The target was a GCN5-related N-acetyltransferase from Bacillota, a member of an enzyme family that transfers acetyl groups from acetyl-CoA. The binder was a nanobody (VHH).

Target sequence: MNFKTYTHLPPEARALREEVFCKEQGFQEEFDAQDLHCRHGLLWNDQGDAVGVCRFFPGSEPGVWILGRIAVSRSVRGQGAGSLLVKGTEAAVKELGGTEIRLHAQVRAQHFYKTLGYEAYGPVEPEEGVPHQWMKKQVG

Starting nanobody sequence: QLQLVESGGGLVQAGGSMRLSCAASRNVYFFSRGWHRQAPGKQRELVAKIDRVGPYYADSVKGRFTISRDNTKNTVYLQMNSLKVEDTAVYYCAAMEDIDFPPYWGQGTQVTVSS

Backbone model:
């Protein structure tokens, strides 16, 4: 699998986000104006299919980047694809001069991010009916 | 930039009612909107939130507080009924463009409930 970054929302990123977040998870409004100002990550398999997606953008504090819209195709779940996607993004952020990544995780996904060195902070609060908590990691 | 301005706070007797307003400086049609409060010596806590799936209320205010919004005015409201002394706090409105973002915060409005 090969990780690549883009300065615009690729059609393959849009399609995978729609499949996972809208069709599979039931979110109503997936895309926003921030997509035009983000960098986007795609994980490609050896057949040239997009199997992982994320977006990342600078936060309001110096050196802080926000990672969101993290999804892997059902076809590659449990194969380490999520780890490759997040680690690839961490390397890209570090190359861009970032020092910290923050993400707003669903509580049910926290174990995955903890295995990658992320640490939860702040309160657990519902977002669109789903419990979420912020997590962060130093990367630079 | 997004600016949020709270209004409607003040002094009210226990058992009374008060309505808080929070106007946004620009279109926030698709944002989730919320109210938090911070009592002296306590951490800020979520009171009420309204997003695409409907309203959420903290257990301590259910049945007494109602959150609503008027998108034509970019304004969110908190109707507070049957007020108790323990509702005394600074109330902050919040607006969140997306779950990936930290919320924007207002400067706060004091609510004081006297016995």
């Amino acid at each position: 699998m090969n990780f690549k970054t883009y300065t615009h929302l690729p059609p393959e990123a849009r399609a995978l986000r729609e499949e996972v977040f809208c069709k599979e998870q039931g979110f109503q409004e997936e895309f926003d104006a921030q997509d035009l100002h983000c960098r986007h990550g795609l994980l490609w398999n050896d057949q040239g299919d997009a199997v992982g997606v994320c977006r990342f953008f600078p936060g309001s504090e110096p050196g802080v980047w926000i990672l969101g819209r993290i999804a892997v195709s059902r076809s590659v779940r449990g194969q380490g694809a999520g780890s490759l996607l997040v680690k690839g993004t961490e390397a890209a952020v570090k190359e861009l001069g970032g020092t910290e990544i923050r993400l707003h995780a669903q509580v049910r996904a926290q174990h995955f991010y903890k295995t990658l060195g992320y640490e939860a902070y702040g309160p657990v609060e519902p977002e669109e009916g789903v419990p979420h908590q912020w997590m962060k990691k130093q990367v630079g | 930039q997004l600016q949020l301005v709270e209004s409607g706070g003040g002094l009210v007797q226990a058992g009374g009612s008060m309505r808080l307003s929070c106007a946004a400086s620009r279109n926030v049609y698709f944002f989730s909107r919320g109210w938090h409060r911070q009592a002296p010596g306590k951490q800020r806590e979520l009171v009420a939130k309204i997003d695409r799936v409907g309203p959420y209320y903290a257990d301590s205010v259910k049945g007494r507080f109602t959150i609503s919004r008027d998108n034509t005015k970019n304004t969110v409201y908190l109707q507070m009924n049957s007020l108790k002394v323990e509702d005394t706090a600074v109330y902050y409105c919040a607006a969140m463009e997306d779950i990936d973002f930290p919320p924007y915060w207002g400067q706060g409005t004091q609510v004081t409930v006297s016995s």

The target site included an acidic stretch from E125 to E128, a loop and helix spanning F27 to Q34, and a patch where R55 and R69 lay alongside F57, H104 and W134. Numbering runs sequentially along each chain and follows no antibody scheme. All structures and outcomes here were computed, not measured in an assay.

## Step 1: F101L

In simulations of the complex, the F101L variant was predicted to bind more favorably than the starting design. The CDR3 phenylalanine had rested against target Q34 and F57, whereas leucine touched only F57. A smaller aliphatic group may have fitted this surface more easily than a rigid ring. F101L was carried forward.

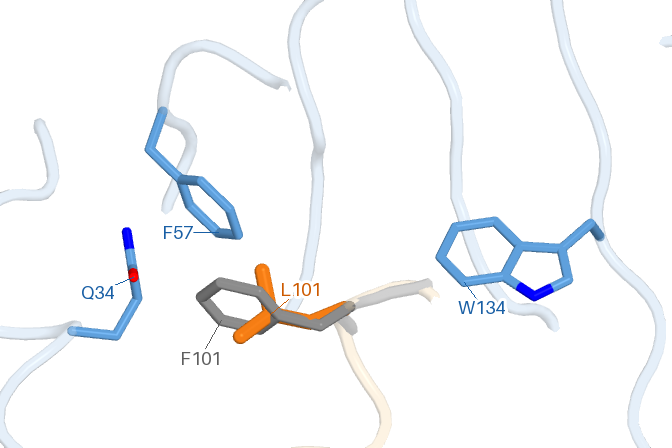
F101L beside target Q34, F57 and W134, with the old side chain in gray, the new one in orange and target residues in blue. In every panel, a dashed line is a polar contact in that particular model; the discussion ignores those that don't recur across predictions.

## Step 2: D100W/L101M

With D100W/L101M in CDR3, predicted binding weakened sharply. Binder D100 had formed salt bridges with target R55 and R69, and L101 had met target F57. The variant could not be placed reliably. Trading a paired charge for a bulky ring was a plausible cause, though this step did not separate the substitutions. Neither was kept.

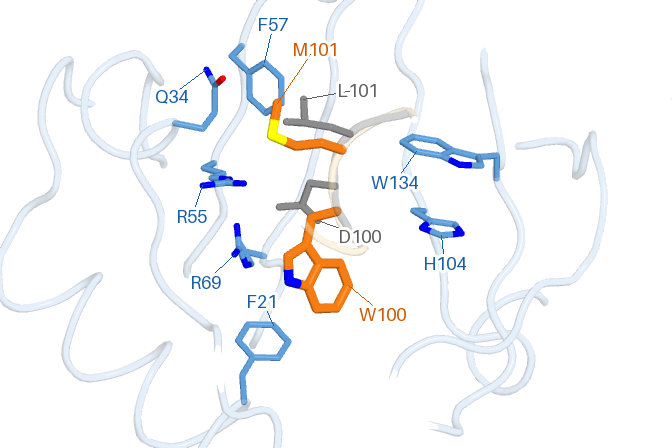
D100W/L101M with target R55, F57, R69 and W134.

## Step 3: R52Y

Bearing R52Y, the binder was predicted to bind much less strongly. The CDR2 arginine had lain against target Q28, hydrogen-bonded to its backbone and formed a salt bridge with target E128. Tyrosine cannot supply that positive charge, which may explain why no dependable pose emerged. R52 stayed.

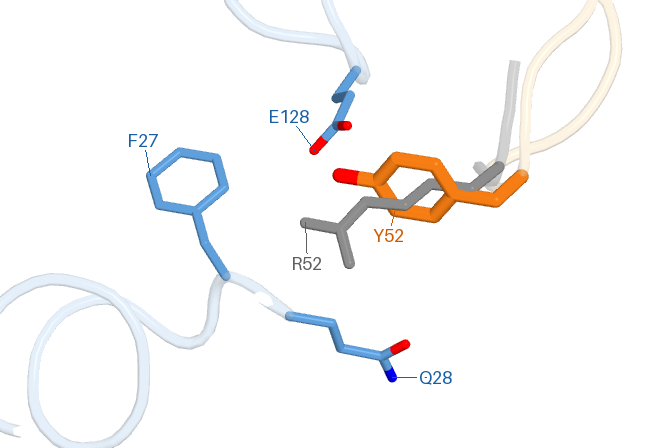
R52Y laid onto the earlier design's pose, near target F27, Q28 and E128.

## Step 4: Y29R/D98N

The Y29R/D98N variant was computed to bind more favorably than the best design so far. Binder position 29, in CDR1, made no consistent target contact before or after. In CDR3, D98 had formed salt bridges with target R55 and R69 but sat close to the negatively charged target D32. Asparagine gave up those bridges and hydrogen-bonded to D32. Relief of repulsion may have helped, although neither substitution was tested alone. Both were carried forward.

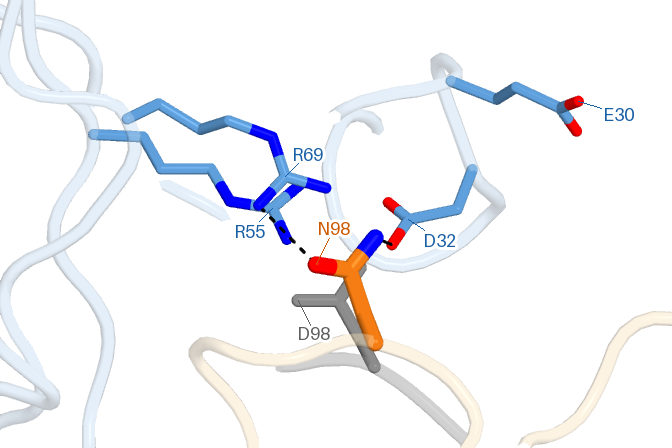
D98N among target E30, D32, R55 and R69.

## Step 5: L101Y

With L101Y, computed binding weakened. Tyrosine leaned on target F57 as leucine had, and binder N98 gained a hydrogen bond to target R55, so the contacts did not explain the decline. Together with step 1, it suggested that aromatic rings suited this position less well. Leucine was retained.

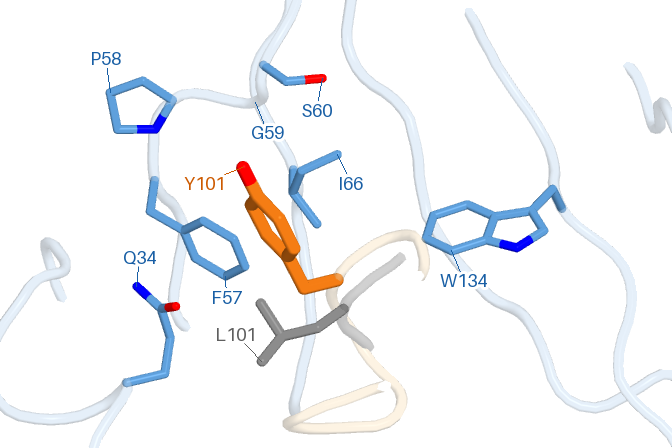
L101Y near target Q34, F57, I66 and W134.

## Step 6: D51N/N98E

Carrying D51N/N98E, the binder was expected to bind far less strongly. In CDR2, D51 had nestled against target E128 and hydrogen-bonded to its backbone, while binder N98 had bonded to target D32. The variant's placement was uncertain. Glutamate may have restored repulsion near D32, or the amide at 51 may have disturbed the backbone contact. The pair was dropped.

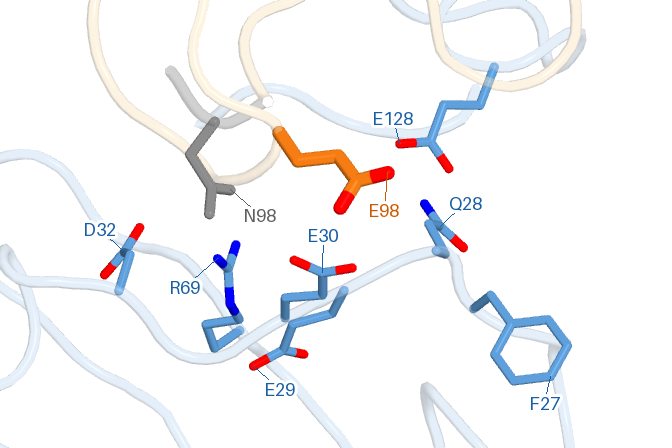
N98E laid onto the earlier design's pose, near target E30, D32 and R69.

## Step 7: L101M

In the simulated complex, the L101M variant was predicted to bind more favorably than the best design so far. The side chain's contact shifted from target F57 to target Q34. Phenylalanine had also reached Q34, so methionine's flexible, unbranched shape may have mattered more than that contact alone. L101M was carried forward. The result also pointed to D100W as the likelier problem in step 2, though the backgrounds differed.

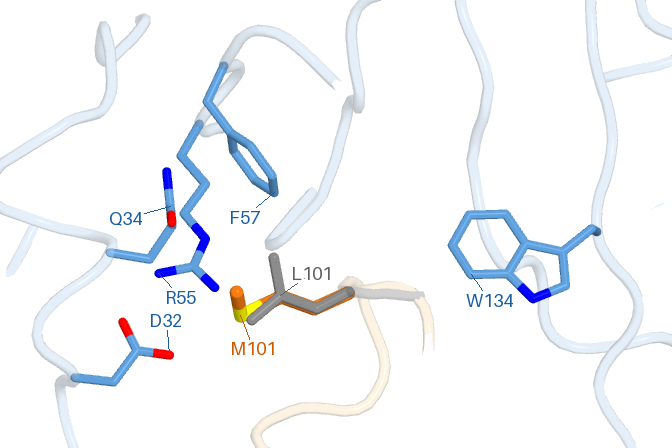
L101M beside target Q34, F57 and W134.

## Step 8: D100E

With D100E, predicted binding declined. Glutamate kept the salt bridges to target R55 and R69 and the packing against G68 and R69, and it added a hydrogen bond to the R69 backbone. Binder M101 also gained contact with target F57. However, binder R52 lost its packing against target Q28, binder N98 its hydrogen bond to target R69, and binder I99 its contact with target E128. The extra methylene may have preserved the charge pairing by displacing other parts of the interface. Aspartate stayed.

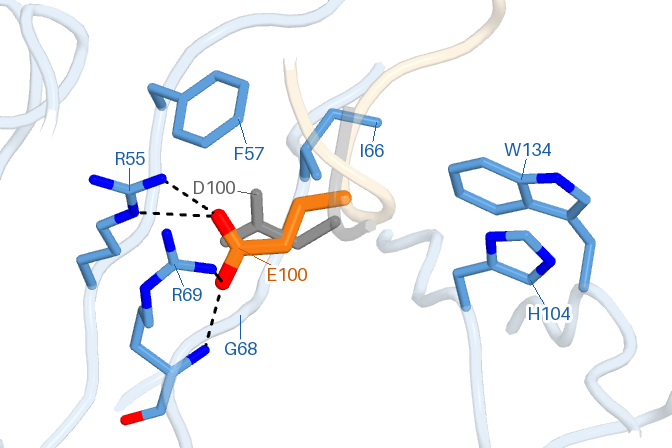
D100E with target R55, F57, G68 and R69.

## Step 9: D51A/M101D

Bearing D51A/M101D, the binder was computed to bind much less strongly. Alanine removed the carboxylate from a residue that had met target E128, and aspartate put a charge where methionine had rested on target Q34. No reliable arrangement of the complex was found, and either change could have been responsible. Both were discarded.

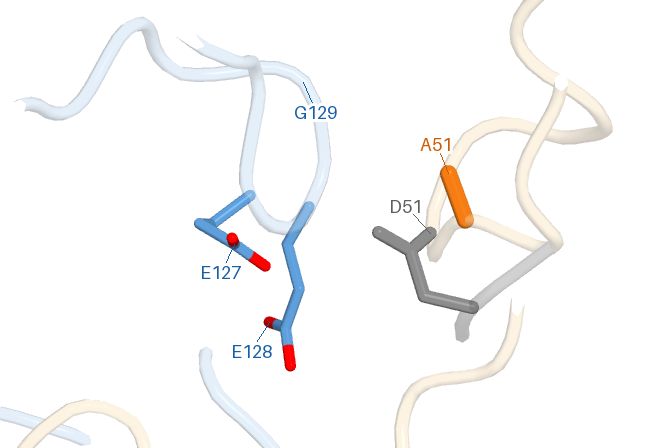
D51A laid onto the earlier design's pose, beside target E127, E128 and G129.

## Step 10: D51G

In simulations, the D51G variant was predicted to bind far less favorably than the best design so far. Aspartate had provided packing and a hydrogen bond at target E128, and with glycine the binder had no convincing pose. This single substitution indicated that D51 mattered despite facing an acidic stretch, perhaps by holding the target backbone or by shaping CDR2. D51 was retained.

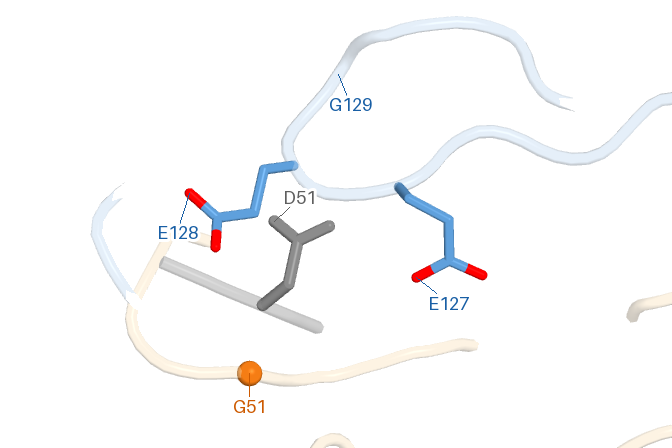
D51G next to target E127, E128 and G129.

## Step 11: R52S

With R52S, modelled binding fell steeply. Serine touched target E29 in place of arginine's contact with Q28 and salt bridge to E128. Binder D51 now lay near the like charge of target E127, binder N98 switched a hydrogen bond from target R69 to R55, and binder M101 picked up target F57. Arginine's charge probably helped CDR2 sit against the acidic stretch. The substitution was not kept.

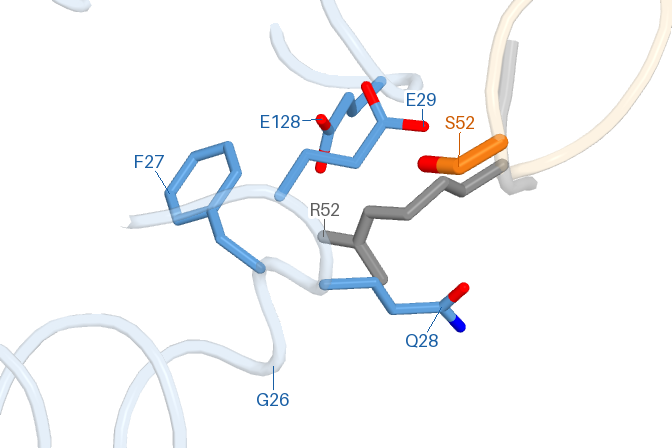
R52S with target Q28, E29 and E128.

## Step 12: D100Q

Carrying D100Q, the binder was predicted to bind far less strongly. Glutamine still lay against target G68 and R69 and hydrogen-bonded to the side chain and backbone of R69, but both salt bridges disappeared. Binder R52 also lost contact with target Q28. Since the similarly sized glutamate had cost less, negative charge appeared to be the main requirement here. D100 stayed.

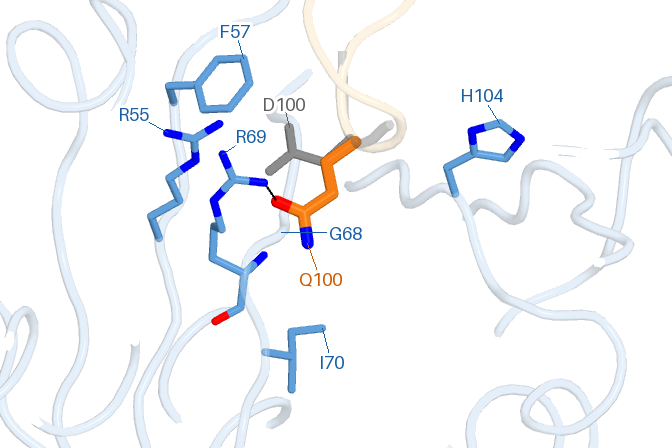
D100Q beside target R55, G68 and R69.

## Step 13: M96G/P102W

The M96G/P102W variant was expected to bind much less favorably than the best design so far. In CDR3, M96 had rested on target E127 and P102 on target W134, and the variant could not be positioned with confidence. Removing one side chain and exchanging a rigid proline for a large ring may have altered both packing and loop shape, but their effects could not be separated. Neither was kept.

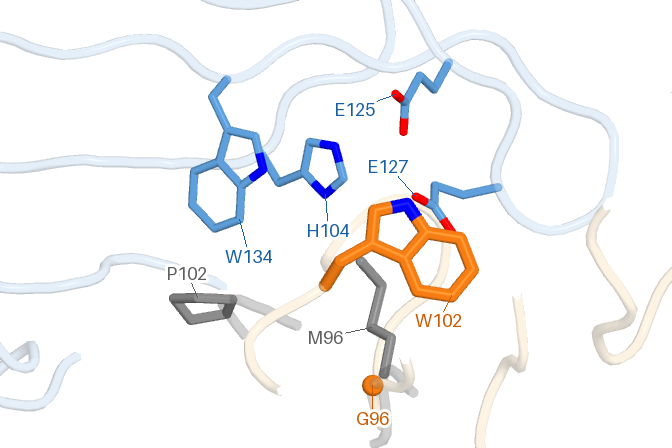
M96G/P102W laid onto the earlier design's pose, near target H104, E125, E127 and W134.

## Step 14: D51P/R52K

With D51P/R52K, computed binding weakened greatly. Both original CDR2 residues had engaged target E128, and the variant gave no trustworthy pose. Lysine preserved the positive charge with a shorter reach, while proline removed a carboxylate and restricted the backbone. Because position 51 was already sensitive, this said little about lysine alone. The pair was dropped.

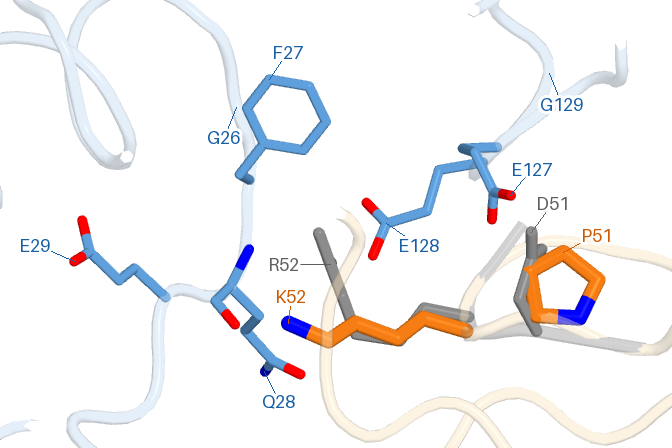
D51P/R52K laid onto the earlier design's pose, near target Q28, E127 and E128.

## Step 15: R52L

Bearing R52L, the binder was expected to bind much less strongly. Leucine offered a nonpolar surface but no charge to replace arginine's salt bridge with target E128, and the binder's position was left unresolved. As with tyrosine and serine, the missing charge was a likely cause. R52 was retained.

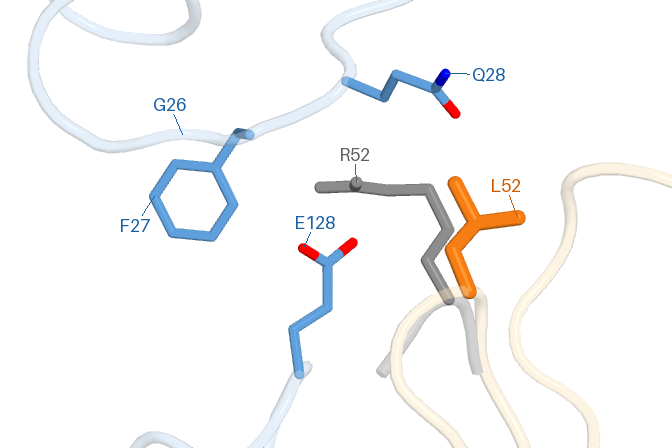
R52L laid onto the earlier design's pose, beside target F27, Q28 and E128.

## The best design and what the target favored

The best design overall carried Y29R/D98N/F101M. Its predicted binding was far better than that of the start, and its interface was modelled with moderate confidence.

Final nanobody sequence: QLQLVESGGGLVQAGGSMRLSCAASRNVRFFSRGWHRQAPGKQRELVAKIDRVGPYYADSVKGRFTISRDNTKNTVYLQMNSLKVEDTAVYYCAAMENIDMPPYWGQGTQVTVSS

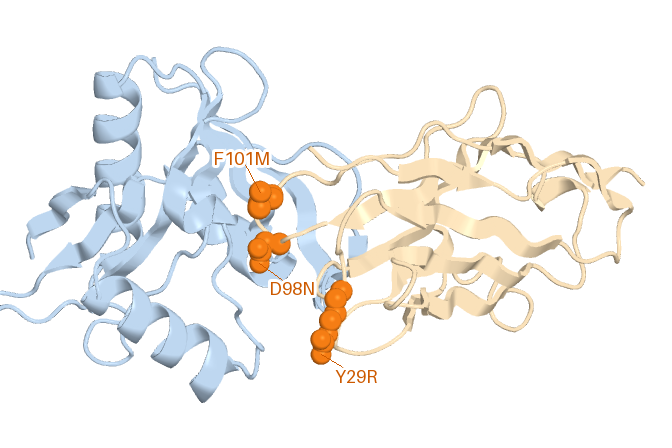
The whole final complex, with the target in pale blue, the binder in pale orange and side chains that differ from the start as orange spheres.

The predictions favored a binder with two charged anchors. In CDR3, a short acidic side chain at 100 paired with target R55 and R69. In CDR2, arginine at 52 paired with target E128, while aspartate at 51 held that residue's backbone. Binder H36, L46, K49, V53, Y56, M96 and I99 lined the target's E125 to E128 stretch, and binder P102 met target W134, although none of these was varied alone.

At binder position 101, the predictions preferred a flexible nonpolar side chain, with methionine ahead of leucine and leucine ahead of either aromatic residue tried. A neutral amide at 98, facing target D32, was favored in combination with arginine at 29. The changes to avoid, by the same predictions, were lengthening or neutralizing binder D100, removing the positive charge at 52, and stripping away the side chain at 51.